# Mutations in a nanobody modelled against a bacterial N-acetyltransferase

The target is a bacterial protein of the N-acetyltransferase family.

Target sequence: MKNKVEIIEATSADFHAIAMIYNEFIALGTATMDETLKTADDIAGWCQKFHDREKLYVLKEEDTTIGWGIIKRYSDREGYRFACETAVYITASQVGKGYGTMMKKHLIASCKKLNYKHLIAKIFANNKGSIAYNLNLGYTIVGTQQQIGFKNDRWQDVVIMQYIID

Starting nanobody, numbered sequentially along the chain: QVQLVESGGGSVQAGGSLRLSCAASGVTSSIFLMGWFRQAPGKQREFVAAINLLSGSTYYADSVKGRFTITRDNAKNTMYLQMDSLKPEDTAVYYCNAAAMLSKSTARKYWGQGTQVTVSS

In silico complex, binder last:
């Protein structure tokens, strides 16, 4: 049976699901530098602080939120106004089904509409799957930041990837 | 509040098995994820295994896949870690961990006191 899948801008009804998905990664110590579990109020706080060119999307299978994606401005400094960071989180039970690629394609299209020209992804160096699917989408590797983060009493390397919109 | 009590640690020869238990009490309906971390002397704490209590999904560190199995007993608020084919490098203090969503504004992690596992060659 083929389930309906859609990506839409998040509303307050999605904030609990976004927090729960993010907390999978926070609790495991993977894919994020955040260490504090998030709540629906925390997600609401993100959205309250958003600039007009910052967006939060959810990926839904039927009416169930199974993933989310975010566009954040790279910096408040004016020279960076065409640069943004993108991130995608898919609930672990749904990984490997192309949903990460689907969300990232949506974020790229949204970034074009928001007049960004340079997209950045920051990926834990041991996350081979995320690096591979971003390469397949046309991202390129800028480099590896050695020991840039510290989590679970362990230094973490981060691969910086970029996508240039023509 | 949530309290976590580990049991089942001990000493075993390489190749042997142990089963760790973690019993949760208190506001247990708010727990959405339970798991195990371990820390050997002079080493950093590392993730071992976890189970999502809502979806049933399980997660394992590469170093333990195929040897360790995490399960839960829905009726007892108890999580188990079956550790088979134990190796000396599995020697560590094992900590039970739980993540709870207490309200729309409060989420917390809880840790047990730890239980020693020693694997001798």
């Amino acid at each position: 049976m083929k389930n309906k899948v859609e990506i839409i801008e998040a509303t307050s009804a999605d904030f609990h699901a976004i927090a729960m998905i993010y907390n999978e990664f926070i609790a495991l110590g993977t894919a994020t530098m955040d260490e504090t579990l998030k709540t629906a109020d925390d997600i609401a706080g993100w959205c309250q602080k958003f600039h007009d060119r910052e967006k939060l999307y959810v990926l839904k299978e039927e009416d169930t939120t199974i993933g989310w994606g975010i566009i954040k401005r790279y910096s408040d400094r004016e020279g960076y106004r065409f640069a943004c960071e993108t991130a995608v989180y898919i609930t672990a039970s749904q990984v490997g089904k192309g949903y990460g690629t689907m969300m990232k394609k949506h974020l790229i299209a949204s970034c074009k509409k928001l007049n960004y020209k340079h997209l950045i992804a920051k990926i834990f160096a041991n996350n081979k799957g995320s690096i591979a699917y971003n390469l397949n989408l046309g991202y390129t590797i800028v480099g590896t930041q050695q020991q840039i983060g510290f989590k679970n009493d362990r230094w973490q390397d981060v691969v910086i990837m970029q996508y240039i919109i023509d | 509040q949530v309290q976590l009590v580990e049991s089942g640690g001990g000493s075993v020869q390489a190749g042997g098995s142990l089963r760790l238990s973690c019993a949760a009490s208190g506001v247990t309906s708010s727990i959405f994820l339970m798991g195990w971390f371990r820390q050997a002397p002079g080493k950093q704490r590392e993730f071992v295994a976890a189970i999502n209590l809502l979806s049933g999904s399980t997660y394992y560190a590469d170093s333990v896949k195929g040897r360790f199995t995490i399960t839960r007993d829905n009726a007892k608020n108890t999580m188990y870690l079956q550790m088979d084919s134990l190796k000396p490098e599995d020697t560590a203090v094992y900590y039970c961990n739980a993540a709870a969503m207490l309200s729309k504004s409060t989420a917390r992690k809880y840790w047990g006191q730890g239980t020693q596992v020693t694997v001798s060659s």

All structures and mutational effects described here are computed predictions, and none has been measured.

Step 1. Each step is compared with the reference, the best design so far, which is initially the starting nanobody. Thr106→Val alters a CDR3 residue that grazes target Thr39. With this mutation, predicted binding comes out about equal to that of the reference, which is kept. Valine makes the same marginal contact, suggesting that the threonine hydroxyl contributes little. Nearby, binder Ser105 exchanges packing against target Asp41 for a hydrogen bond to it.

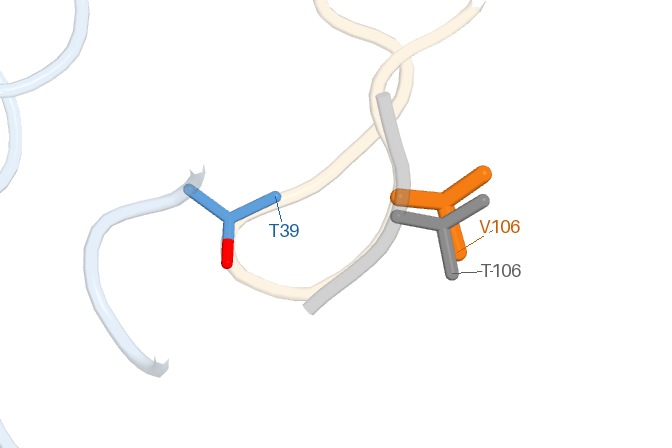
Thr106→Val beside target Thr39, with the old side chain gray, the new one orange and target residues blue, as in all close-ups. Dashes in these pictures mark polar contacts in a single prediction; the text goes by what most predictions agree on, which may be fewer bonds.

Step 2. Leu33→Ile, Leu53→Ala and Arg108→Lys are made together. Leu33 in CDR1 rests on target Ala27, Leu53 in CDR2 has no stable contact, and Arg108 in CDR3 brushes target Leu37. These mutations leave predicted binding essentially as it is, and the reference stands. Ile33 reaches target Glu24 as well as Ala27, and binder Ala99 now packs against target Leu37. Ala53 and Lys108 remain as peripheral as their predecessors.

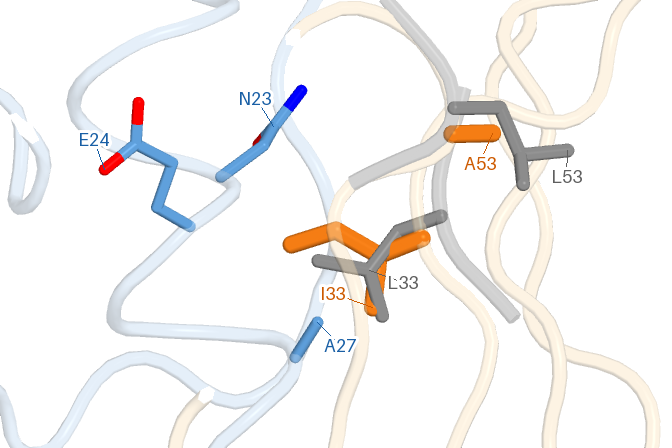
Leu33→Ile and Leu53→Ala, with target Asn23, Glu24 and Ala27.

Step 3. Leu54→Phe enlarges a CDR2 residue that only just reaches Met20 on a target helix. Under this mutation, computed affinity scarcely moves, and the reference is unchanged. The ring packs against Met20 and binder Ala99 meets target Leu37, so additional contact alone does not ensure a predicted gain.

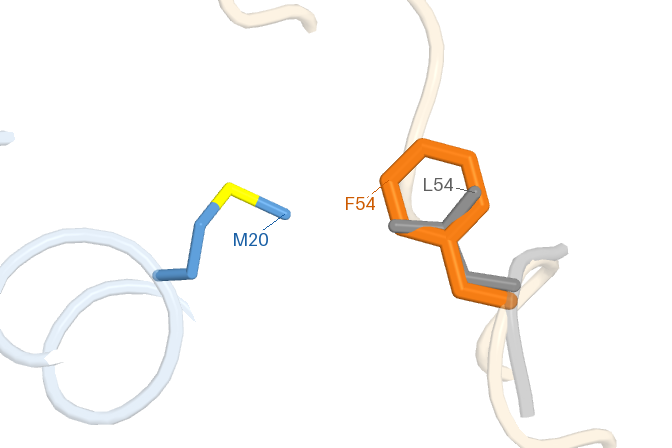
Leu54→Phe beside target Met20.

Step 4. Met101→Tyr replaces a CDR3 side chain lying against both Met20 and Thr39 of the target. If it is made, binding is expected to be far poorer, so methionine stays. The variant has no reliable placement on the target. A flexible, nonpolar chain can probably fit between helix and loop in a way that a rigid phenol ring cannot.

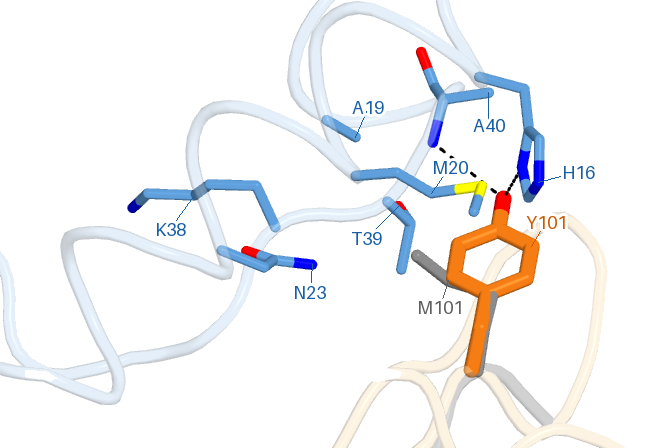
Met101→Tyr among target His16, Ala19, Met20, Asn23, Thr39 and Ala40.

Step 5. Leu54→Tyr returns to the CDR2 position on the fringe of target Met20. With tyrosine, modelled binding is about level with the reference, which is retained. Like phenylalanine, it packs against Met20, implying that this edge of the interface accepts aromatic rings without rewarding them.

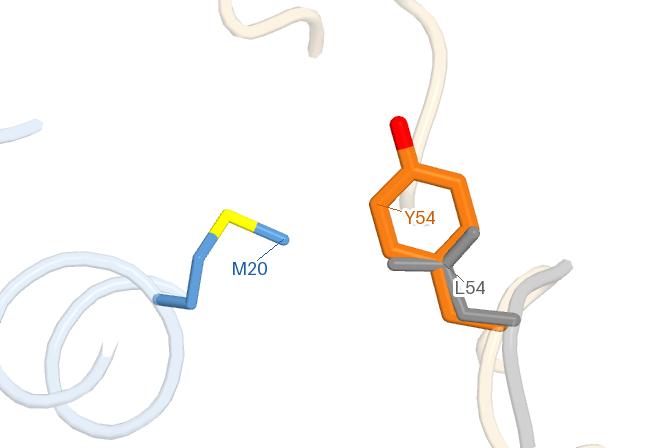
Leu54→Tyr beside target Met20.

Step 6. Ser105→Gly removes a CDR3 side chain that sits against target Asp41. This mutation is predicted to weaken binding greatly and is discarded. No dependable binding arrangement emerges. Glycine gives up a small polar partner for the aspartate and may also loosen the loop beside binder Lys104, whose backbone hydrogen-bonds to the target.

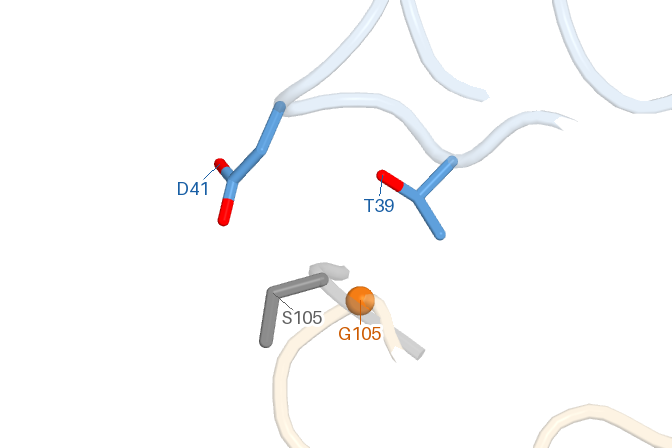
Ser105→Gly with target Thr39 and Asp41.

Step 7. Asn52→Ser shortens a CDR2 residue in slight contact with target Glu24. Under this mutation, predicted affinity moves downward, and asparagine is kept. Serine touches Glu24 just as lightly, so the contacts do not explain the loss.

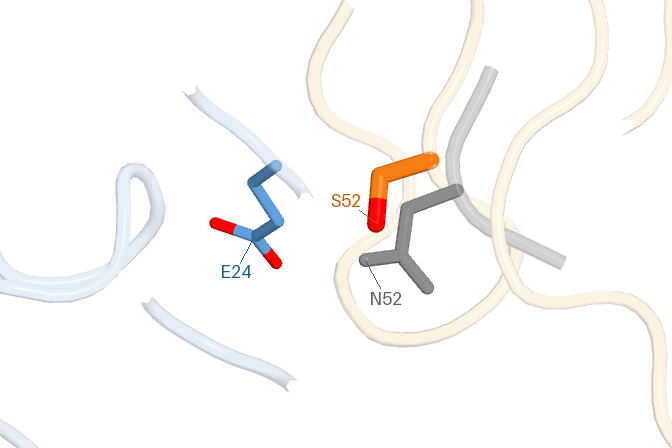
Asn52→Ser beside target Glu24.

Step 8. Ala107→His places a ring where a CDR3 methyl group meets Leu37 in a target loop. If it is made, the prediction is for much poorer binding, and the reference stands. The variant cannot be positioned with confidence. Alanine probably occupies a tight, nonpolar spot that suits neither the bulk nor the polarity of histidine.

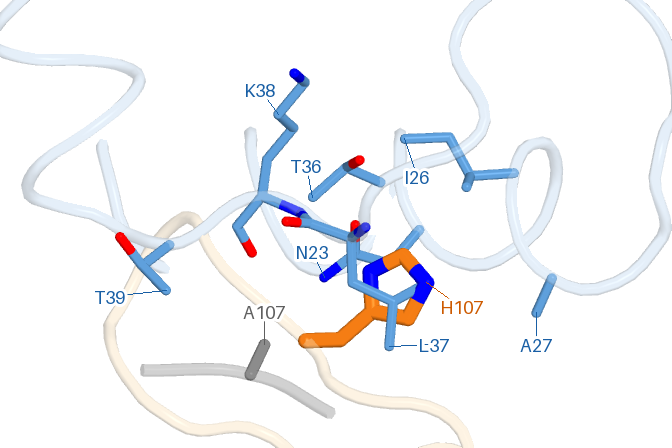
Ala107→His laid onto the reference pose, near target Asn23, Ile26, Ala27 and Leu37.

Step 9. Phe32→Trp enlarges the CDR1 ring that lies on target Met20 and Asn23. With tryptophan, predicted binding comes out stronger, and this design becomes the reference. The indole preserves these contacts and extends to target Glu24. The gain plausibly comes from covering more of the helix from an already well-seated position.

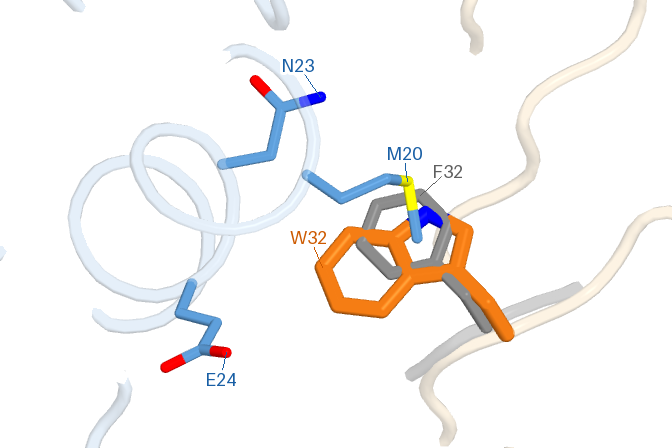
Phe32→Trp against target Met20, Asn23 and Glu24.

Step 10. Ala107→Tyr again alters the CDR3 residue resting on target Leu37. This mutation sharply weakens computed binding, and alanine remains. As with histidine, no credible complex is obtained, which supports the inference that space here is limited.

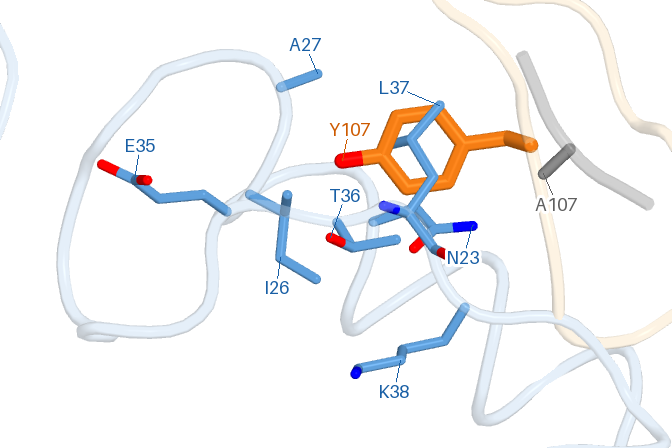
Ala107→Tyr laid onto the reference pose, near target Asn23, Ile26, Ala27 and Leu37.

Step 11. Tyr59→Phe, Ser103→Ala and Ser105→Thr are combined. Tyr59 in CDR2 packs against target Leu28 and Ala92, while in CDR3 Ser103 skims target Thr39 and Ser105 adjoins target Asp41. Under these mutations, predicted affinity falls steeply, and none is adopted. The binding geometry becomes uncertain. Lost hydroxyl groups or the added branch at position 105 could be responsible, but their effects cannot be separated.

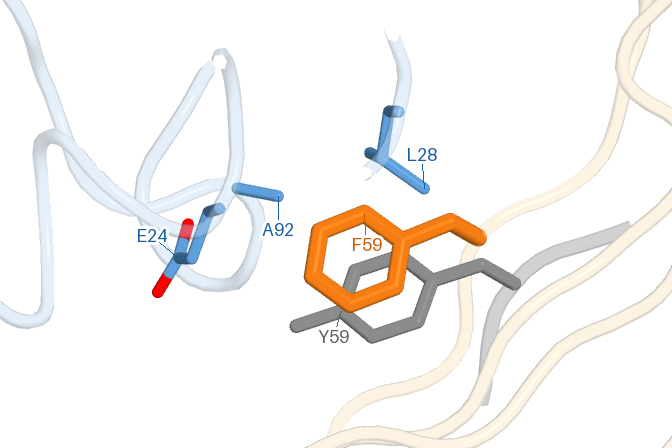
Tyr59→Phe with target Glu24, Leu28 and Ala92.

Step 12. Thr106→Ser trims the CDR3 residue that grazes target Thr39. If it is made, modelled binding is comparable, and the reference is kept. The faint contact persists. Together with the valine variant, this suggests that neither the methyl nor the hydroxyl of threonine matters much.

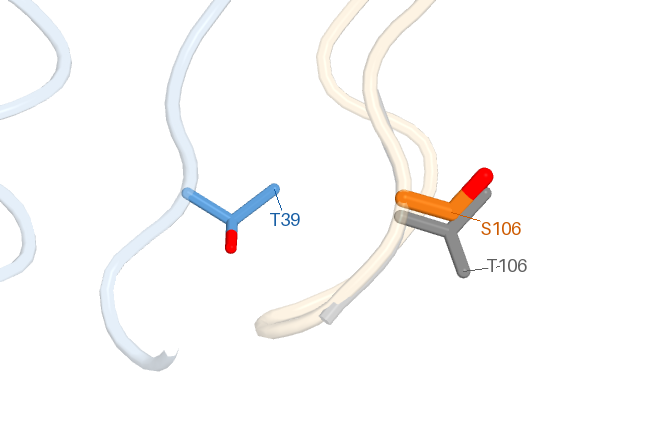
Thr106→Ser beside target Thr39.

Step 13. Ser105→Gln lengthens the CDR3 side chain seated against target Asp41. With glutamine, predicted binding comes out weaker, so serine stays. The new residue only brushes target Thr39 and Asp41. Since glycine also fares badly, the site appears to need a side chain, but one compact enough to sit close to the aspartate.

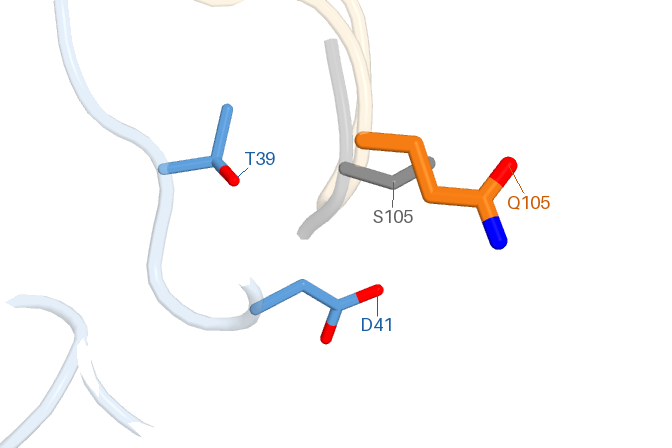
Ser105→Gln with target Thr39 and Asp41.

Step 14. Trp32→Phe, Met101→Gln and Ser105→Thr alter residues that respectively contact the target at Met20, Asn23 and Glu24, at Met20 and Thr39, and at Asp41. These binder mutations are predicted to weaken binding substantially, and the reference stands. Phe32 loses Glu24 while gaining target Leu37, Gln101 loses Thr39, and Thr105 still meets Asp41. The backbone hydrogen bond between binder Lys104 and target Ala40 also disappears. Undoing the favorable tryptophan probably contributes, and CDR3 may be less well seated, but the loss cannot be apportioned.

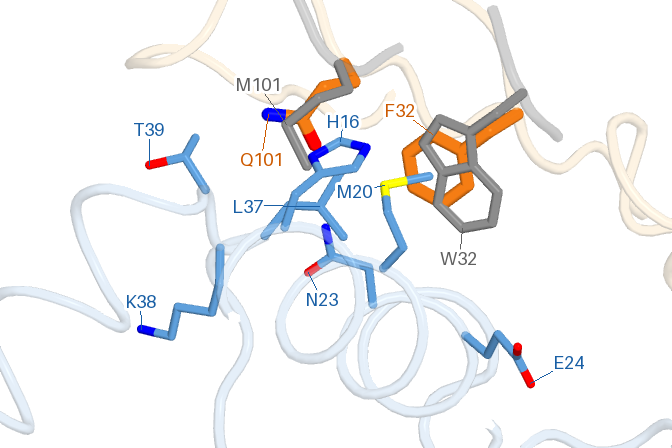
Met101→Gln and Trp32→Phe, with target Met20, Asn23, Glu24, Leu37 and Thr39.

Step 15. Ser57→Thr adds a methyl group to a CDR2 residue that lightly touches target Ser93. Under this mutation, computed affinity moves upward, and the variant, carrying Trp32 and Thr57, becomes the reference. Threonine grazes target Ala92 as well as Ser93. It may fill a small gap beside this loop, although such light contact is only a tentative explanation.

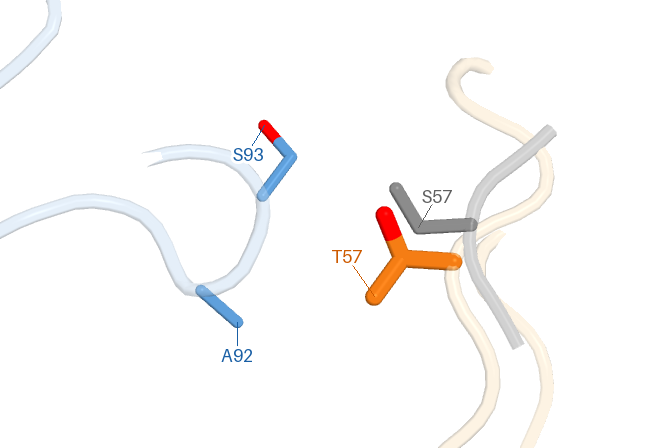
Ser57→Thr beside target Ala92 and Ser93.

Step 16. Ala99→Pro constrains CDR3 at a residue in marginal contact with target Leu37. If it is made, binding is expected to be poorer, so alanine is retained. Proline packs against target Ala27 and Leu37, and binder Thr57 settles against target Ala92. However, binder Trp32 loses target Glu24 and binder Met101 loses target Thr39. The rigid ring probably shifts the fit, trading valuable contacts for less useful ones.

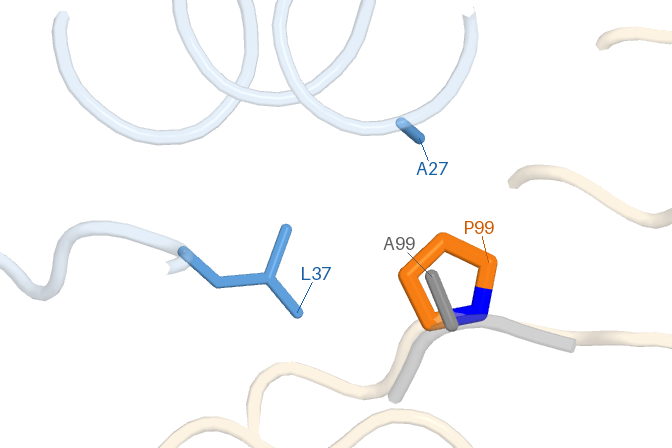
Ala99→Pro with target Ala27 and Leu37.

Step 17. Leu33→Asn, Tyr59→His and Ala107→Asp are introduced together. In the reference, Leu33 just touches target Ala27, Tyr59 lies on target Leu28 and Ala92, and Ala107 meets target Leu37. With these mutations, predicted binding comes out far weaker, and all are discarded. No reliable pose is found. Each puts a more polar group against nonpolar target surface, where shedding water is likely to be costly, but none can be singled out.

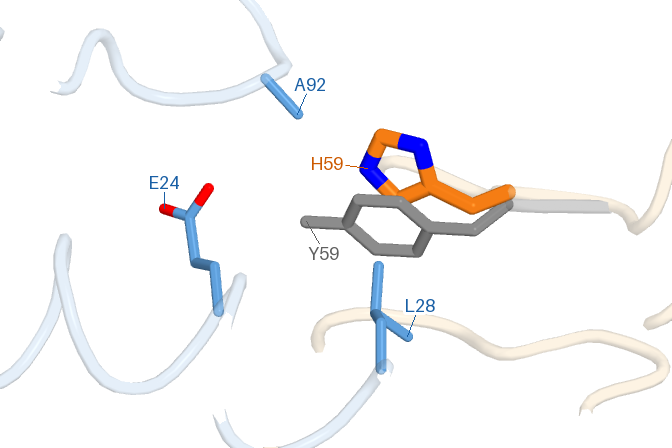
Tyr59→His laid onto the reference pose, with target Glu24, Leu28 and Ala92.

Step 18. Asn97→Met, Thr106→Lys and Arg108→Lys all fall in CDR3. Asn97 has no persistent target contact, while Thr106 and Arg108 graze target Thr39 and Leu37, respectively. These mutations together strengthen predicted binding and are carried into a new reference. Met97 just reaches target Ala27, the lysines keep the light contacts of their predecessors, and binder Lys109 loses its hydrogen bond to the backbone of target Glu35. These changes do not readily explain the gain, and no single mutation can be credited.

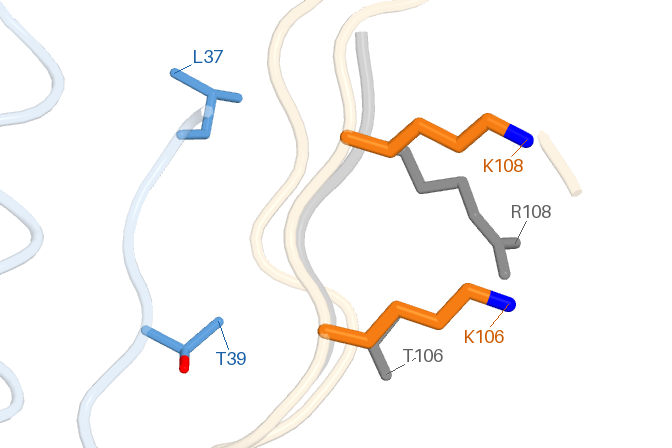
Thr106→Lys and Arg108→Lys with target Leu37 and Thr39.

The best design overall carries Phe32→Trp, Ser57→Thr, Asn97→Met, Thr106→Lys and Arg108→Lys. Its interface is modelled with confidence, and its predicted binding is far stronger than that of the starting nanobody.

Final sequence: QVQLVESGGGSVQAGGSLRLSCAASGVTSSIWLMGWFRQAPGKQREFVAAINLLSGTTYYADSVKGRFTITRDNAKNTMYLQMDSLKPEDTAVYYCMAAAMLSKSKAKKYWGQGTQVTVSS

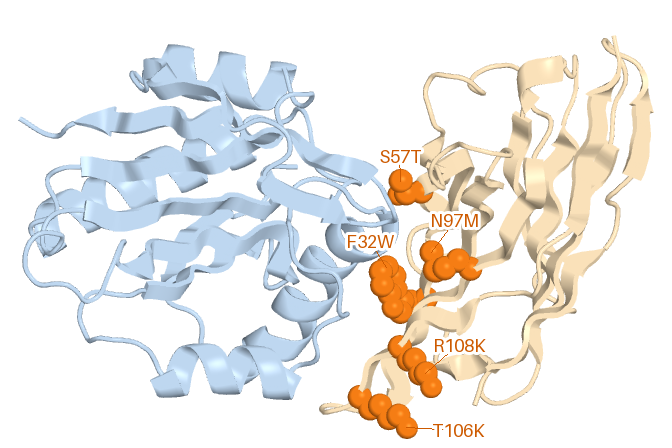
The final complex, with the target pale blue, the binder pale orange and side chains differing from the start as orange spheres.

Against this target, the predictions favor a broad aromatic side chain, tryptophan, at binder position 32, covering Met20, Asn23 and Glu24 of the target helix. In CDR3 they favor flexible, nonpolar Met101 against target His16, Met20 and Thr39, compact, polar Ser105 against target Asp41, and small Ala107 against target Leu37. The backbone of binder Lys104 hydrogen-bonds to target Thr39, Ala40 and Asp41, so the shape of this loop appears worth preserving. Binder Phe47 and Tyr59 cover target Leu28, Gln44 meets target Asp153 and Arg154, and Lys109 rests on target Leu37, though none is tested alone.

At the binder's margins, the predictions favor Asn52, Thr57 and the combination of Met97, Lys106 and Lys108, while positions 54 and 106 tolerate varied side chains. They disfavor tyrosine at 101, rings at 107, glycine or glutamine at 105, proline at 99, and making the nonpolar contacts collectively more polar. Added contact appears to help only when the existing fit against the target's helix and its Leu37–Asp41 segment is preserved.